The surface this nanobody covers on its target, an archaeal WYL domain-containing protein, is made mostly of beta strands and neighbouring loops. It mixes aromatic side chains with arginines, lysines and several aspartates. All structures and binding outcomes described here are computed, and none comes from an experiment.

Target sequence: MTFLTVGFKVWTTLNMSEIICKAIREQKVLEFTYDGHHRKVEPYCHGQSKKGKESLRGYQIAGGSNSRRVPFWRLFTVAKMGNLTLTDETFNGNRPHYNPNDKDLSPIHCNI

Starting nanobody sequence: EVQLVESGGGLVQPGGSLTLSCAASGFTVSDYQTAWYRQAPGKKRELVAGVTSSGYIDYMDSVKGRFTISRDNAKNSVYLQMNSLRAEDTAVYYCAAEDEEGQEILYWGQGTLVTVSS

Co-folded model of the target and the binder:
Amino acid sequence: MTFLTVGFKVWTTLNMSEIICKAIREQKVLEFTYDGHHRKVEPYCHGQSKKGKESLRGYQIAGGSNSRRVPFWRLFTVAKMGNLTLTDETFNGNRPHYNPNDKDLSPIHCNI
Amino acid sequence: EVQLVESGGGLVQPGGSLTLSCAASGFTVSDYQTAWYRQAPGKKRELVAGVTSSGYIDYMDSVKGRFTISRDNAKNSVYLQMNSLRAEDTAVYYCAAEDEEGQEILYWGQGTLVTVSS
Repeated sequence: MTFLTVGFKVWTTLNMSEIICKAIREQKVLEFTYDGHHRKVEPYCHGQSKKGKESLRGYQIAGGSNSRRVPFWRLFTVAKMGNLTLTDETFNGNRPHYNPNDKDLSPIHCNI
Repeated sequence: EVQLVESGGGLVQPGGSLTLSCAASGFTVSDYQTAWYRQAPGKKRELVAGVTSSGYIDYMDSVKGRFTISRDNAKNSVYLQMNSLRAEDTAVYYCAAEDEEGQEILYWGQGTLVTVSS
């Protein structure tokens, strides 16, 4: 069940976590804005960072970043995501070096 | 004092190999994303390879299969094994430490020169 807020107002972290886990389970690409850049991301692992922030380990396949490292692995803070969109684009979930027991995330809520 | 010190650069013939080392001091290298960048004369600096705090690794397309990044936490160091070197790999190679999200570069090394020439 999807709890999207109609229009352009506000997403809660709970709603975003549900969308992220759906994308992970269905292996679908996410799009969102983050630090002033549009991001197209393959989501792999969602959980709490060492600082207690809801976070996403993803492989960014398109868009920008401040370090200009695209494509590359990223750790995103969920609260900083804007306009989070679950797309219909699928991915294989088999990127090399992915660790499903990501030690930077504890607890893990969902992962590939 | 935070410091990244690269070593291992030099002159090598095409097809040769070099191992670059990046020794970190003043911080624990595994708490950060670490990456190798390179800058050829007249060109912008570009990412070569990176490793996240959790150990995720990636490479730029032109070096995949030829270069290997690794990290030795006991020595607080990151390495770049460069094989099958080509003239276009000639550059100053820099080690960098980035925040744990991989968004901002916090520390740079001073660089080590790699020249691939006959």

Residues are numbered sequentially along each chain, not by an antibody scheme. In the starting model, the binder's CDR2 loop lies against target R57, Y59, F72, W73 and the loop from H97 to D104. Its CDR3 loop reaches target Y34, R39 and L75, and its framework rests on target R69. Each mutant is compared with the parent sequence, meaning the best design so far.

The first mutant carries S54Y in CDR2, where the serine hydrogen bonds to target R57, D102 and D104. With this substitution, the binder is predicted to bind much less strongly. No reliable bound structure emerges. A tyrosine ring is probably too large for the polar niche that the small hydroxyl occupies.

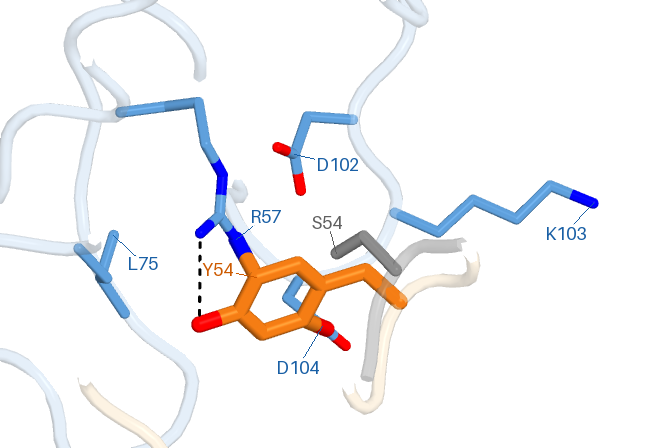
Binder S54Y beside target R57, D102 and D104, with the old side chain gray, the new one orange and target residues blue. Dashes in these pictures mark polar contacts in a single prediction; the text follows the consensus of the predictions, so the two can differ.

E101Q removes the charge from a CDR3 glutamate that forms a salt bridge with target K80, hydrogen bonds to Y34 and T77, touches L75 and lies near the acidic D35. In terms of predicted binding, it is a step backward from the parent sequence. The glutamine rests against target Y34 and L75 and makes backbone-mediated hydrogen bonds, but these apparently do not repay the loss of the salt bridge and the original hydrogen bonds.

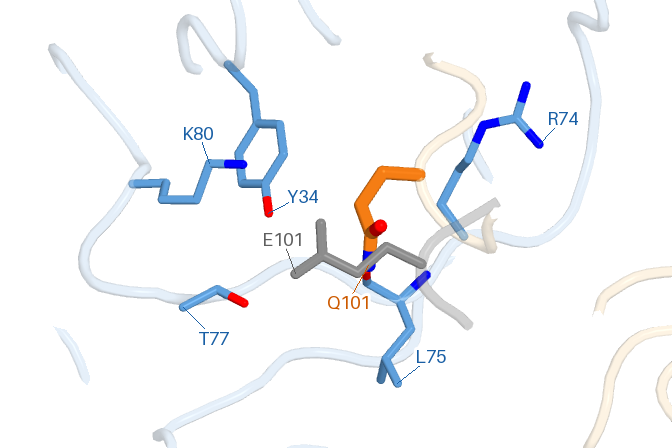
Binder E101Q with target Y34, L75, T77 and K80.

Y56L replaces a CDR2 tyrosine that lies against target R57, W73 and Y98 and hydrogen bonds to D102 and the backbone of N99. This mutant is one to keep, as it is predicted to bind better. Leucine retains the packing with target R57, W73 and Y98 while giving up both hydrogen bonds. Elsewhere, binder Q33 meets target F72, binder T52 meets target W73, and binder S53 bonds to target K103. A compact hydrophobic side chain may let its neighbours settle closer. Y56L joins the parent sequence.

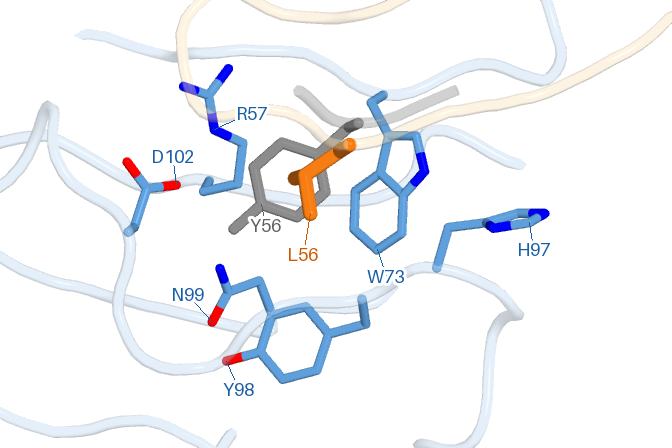
Binder Y56L among target R57, W73, Y98, N99 and D102.

E100W alters a CDR3 glutamate that, in this parent, pairs with target R57 and touches L75, though it also sits near the negative D104. The substitution pushes predicted binding sharply downward. Tryptophan contacts target S49, K51 and L75 but cannot form a salt bridge, and binder Q33 and L47 both leave target F72. Lost charge and added bulk may each contribute.

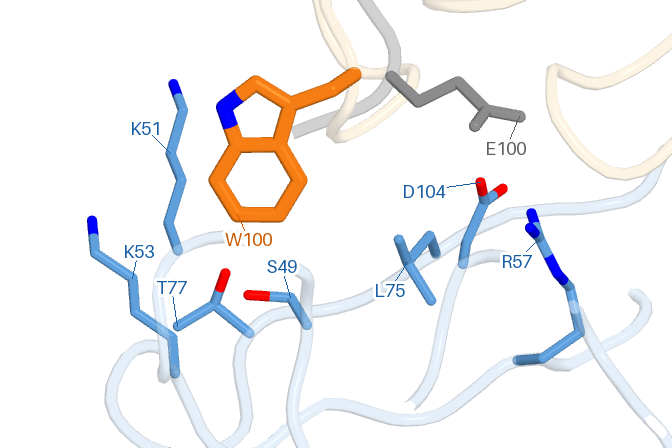
Binder E100W with target S49, K51, R57 and L75.

G50P puts proline at the beginning of CDR2, where glycine only grazes target F72. For this mutant, the modelled interface binds far worse. Proline does lie against target F72, but binder L47 loses that ring and binder T52 moves off target W73. Proline restricts the backbone and lacks an amide hydrogen, so it plausibly distorts the strand supporting the loop.

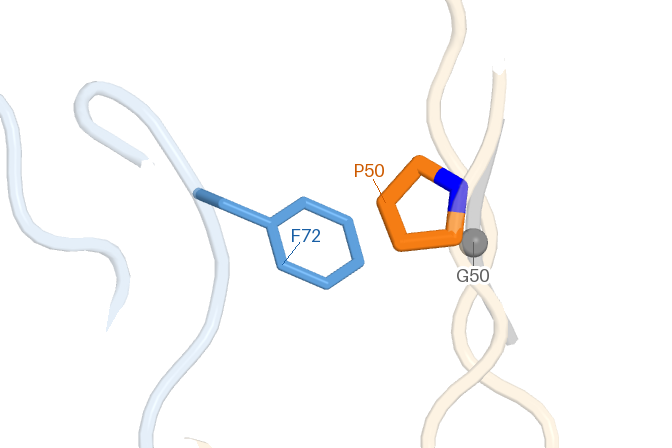
Binder G50P next to target F72.

S53R lengthens a CDR2 serine that hydrogen bonds to target K103 and D104. If the binder takes this substitution, it is expected to bind less strongly. Arginine forms a salt bridge with target D104, but it also brings positive charge near target K50, and binder E100 loses its pairing with target R57. On a surface of mixed charge, a new ion pair can seemingly cost more than it returns.

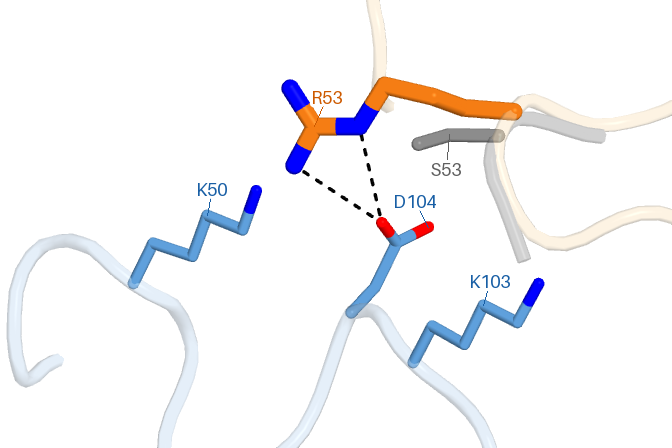
Binder S53R with target K50, K103 and D104.

The next mutant combines S53F and E100I, replacing the serine bonded to target K103 and D104 and the glutamate paired with target R57. For predicted binding, the pair is a long step backward from the parent sequence. The binder cannot be placed on the target with confidence. Hydrophobic side chains probably suit these charged partners poorly, although the two effects cannot be separated.

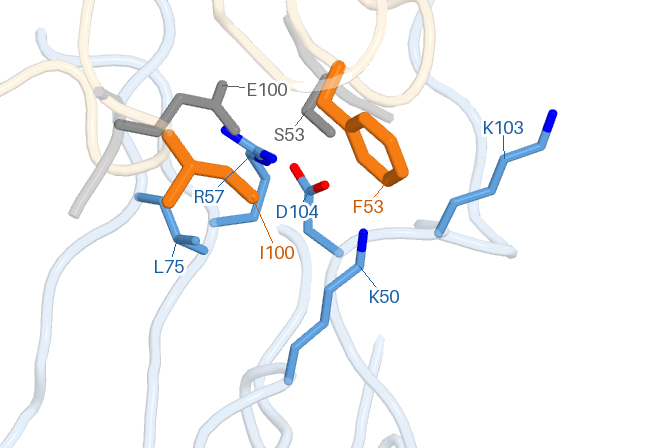
Binder S53F and E100I with target R57, L75, K103 and D104.

D58S is paired with E101Q. In the parent, D58 of CDR2 hydrogen bonds to target Y59 and lies against both Y59 and F72, while binder E101 now bonds to target S49. This mutant is one to drop, with far worse predicted binding. The serine touches target F72 and bonds to the W73 backbone but loses Y59, and the glutamine touches target L75. E101Q alone was unfavourable in the earlier parent, so the decline cannot be assigned wholly to D58S.

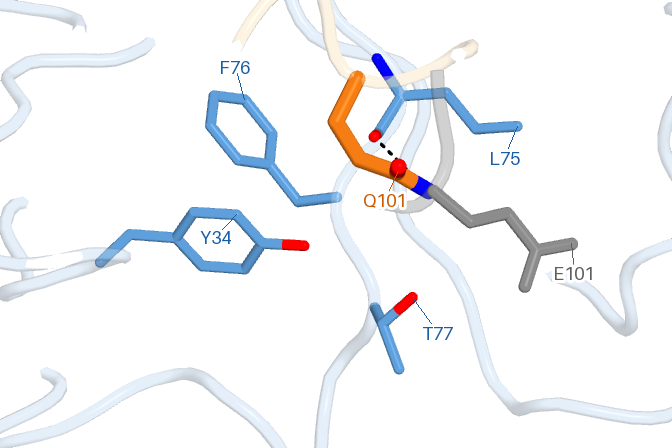
Binder E101Q near target Y34, L75, F76 and T77, with the old binder laid onto the new pose.

T52D introduces an acid in CDR2, where threonine leans on target W73. It drives computed binding steeply downward. There is no trustworthy pose to inspect, but a carboxylate is costly to strip of water and is likely a poor replacement for threonine against an indole ring.

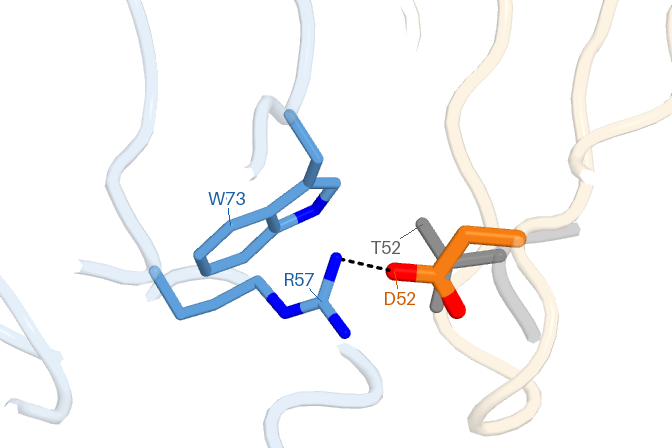
Binder T52D with target R57 and W73.

S30N and E98Q come together. S30, in CDR1, bonds through its backbone to target K103, and E98, in CDR3, forms salt bridges with target R69 and R74. The resulting interface is predicted to bind worse. Asparagine preserves the backbone bond, whereas glutamine loses both salt bridges and merely brushes target S67. The missing charge is the likelier cause, though neither substitution is tested alone.

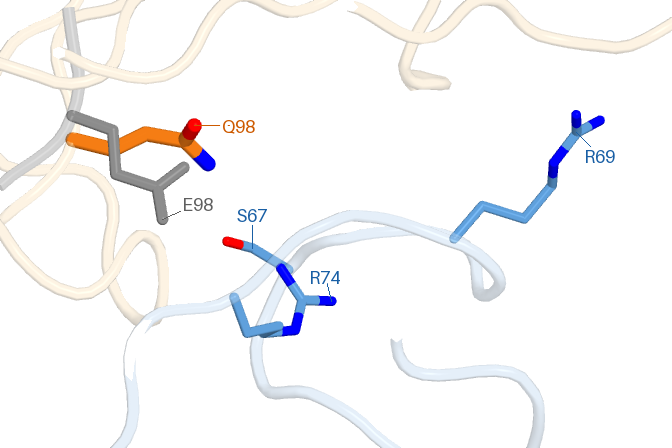
Binder E98Q with target S67, R69 and R74.

L56V and D58H change two CDR2 residues, the leucine against target R57, W73 and Y98 and the aspartate against target Y59 and F72. With both substitutions, the binder is expected to bind much less strongly. Its position on the target becomes uncertain. Valine may be too short to fill the leucine's place, histidine may fit poorly beside the aromatic rings, or both.

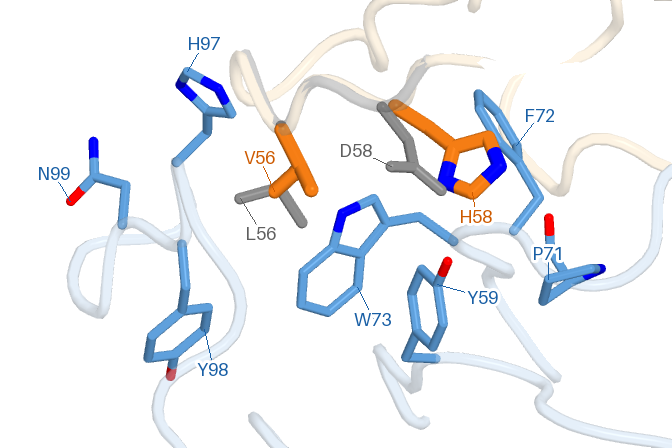
Binder L56V and D58H laid onto the earlier design's pose, near target Y59, F72, W73 and Y98.

D58M changes only that aspartate, the hydrogen-bond partner of target Y59. In modelled binding, it is a step down from the parent sequence. Methionine lies across target F72 and W73 but leaves Y59, and the binder's salt bridges to target R57 and R74 also disappear. Hydrophobic contact here seems an inadequate substitute for a well-placed polar group.

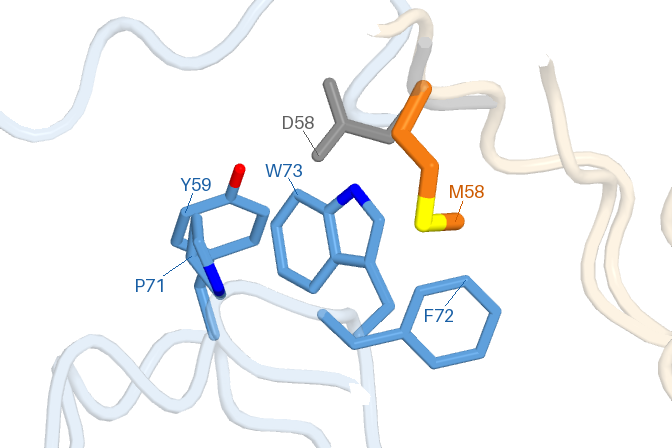
Binder D58M with target Y59, F72 and W73.

S53M places a flexible, uncharged side chain where serine bonds to target K103 and D104. This mutant is discarded, since it is predicted to bind far worse. Methionine touches target D104 without hydrogen bonding, and contacts with target F72 and W73 are lost elsewhere. Arginine's milder penalty at this position suggests that a polar interaction partly offsets the cost of a long side chain.

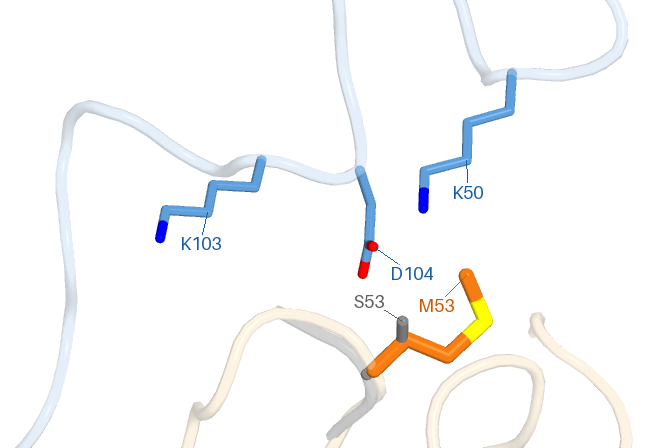
Binder S53M with target K50, K103 and D104.

S54H returns to the serine held by target R57, D102 and D104. The substitution sends predicted binding far downward, and no dependable complex results. Histidine, like tyrosine, can hydrogen bond, so their shared outcome points to size and geometry as the probable constraint.

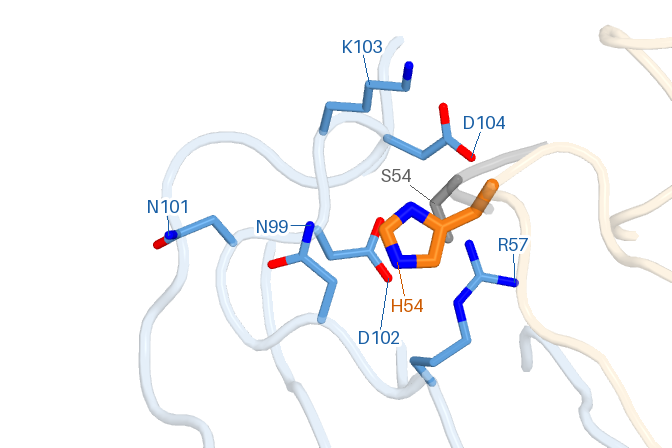
Binder S54H with target R57, D102, K103 and D104.

G102L adds a side chain to a CDR3 glycine that has no lasting target contact in the parent. For this mutant, the interface is predicted to bind better. Leucine only skims target D35 and N66, while binder Y37 gains contact with target R69 and binder S53 loses a hydrogen bond to target K103. These contacts do not clearly explain the gain, although replacing glycine may stiffen the loop. G102L is carried forward with Y56L.

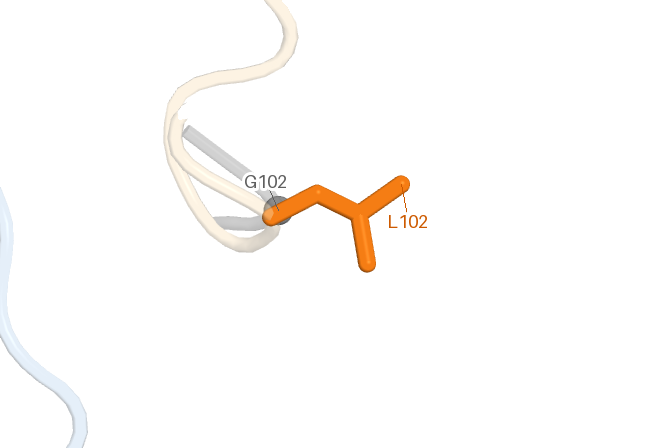
Binder G102L, with no target residue close enough to be drawn.

Q103Y replaces the adjacent CDR3 glutamine, which hydrogen bonds to target R39 and the backbone of L75. So altered, the binder is predicted to bind much less strongly. Tyrosine instead lies against target S67, R68, F72 and R74 and bonds to the W73 backbone. The whole binder shifts, and its Q33 and Y37 lose contacts with target F72 and R69, respectively. The ring apparently finds room at the expense of the wider interface.

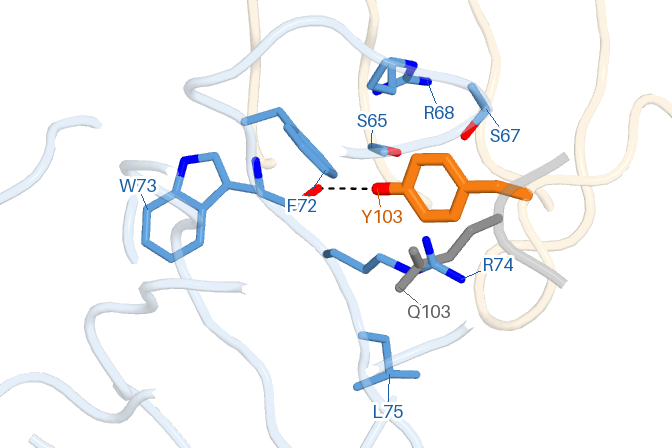
Binder Q103Y with target S67, R68, F72, W73, R74 and L75.

Q33L is combined with Y59F. Q33, in CDR1, lies against target R69 and F72 and hydrogen bonds to R69 and the W73 backbone, while the binder's own Y59, in CDR2, makes no persistent target contact. In terms of predicted binding, the pair is an improvement over the parent sequence. Leucine keeps the packing without the hydrogen bonds, and binder F59 stays off the interface. Binder Q103 gains target F76, binder S53 regains its bond to target K103, and binder Y37 trades target R69 for the S67 backbone. Leucine's fit against the aromatic ring is a plausible cause, but neither substitution is isolated. Both are kept.

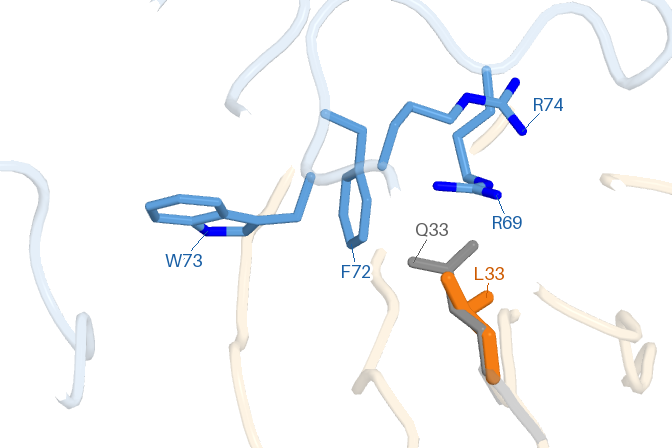
Binder Q33L with target R69, F72 and W73.

The best design of the series therefore carries Q33L, Y56L, Y59F and G102L. It is predicted to bind far better than the starting nanobody, and its interface is modelled with confidence.

Final sequence: EVQLVESGGGLVQPGGSLTLSCAASGFTVSDYLTAWYRQAPGKKRELVAGVTSSGLIDFMDSVKGRFTISRDNAKNSVYLQMNSLRAEDTAVYYCAAEDEELQEILYWGQGTLVTVSS

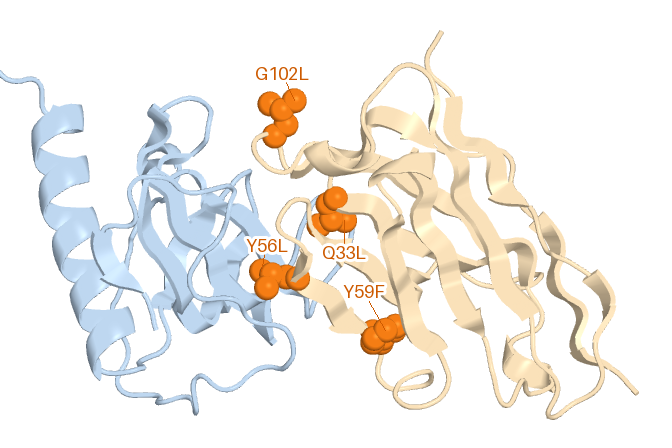
The whole final complex, with the target pale blue, the binder pale orange and the side chains that differ from the start as orange spheres.

Against this target, the predictions favour medium-sized hydrophobic side chains over the aromatic patch. Binder L56 covers target R57, W73 and Y98, while binder L33 and L47 cover target R69 and F72. Leucine is also preferred to glycine at binder position 102, despite making little contact.

Around that packing, the predictions favour specific polar groups. Small serines at binder positions 53 and 54 suit the target loop from D102 to D104, binder D58 bonds to target Y59, and binder Q103 links target R39 with the L75 backbone. Glutamates at binder positions 98 and 100 pair with the target's arginines, and glutamate is preferred to glutamine at 101. The changes to avoid in the binder are bulk at 53 or 54, proline at 50, aspartate at 52, tyrosine at 103, and loss of the acids at 58, 98, 100 or 101, even when the replacement makes new contacts of its own.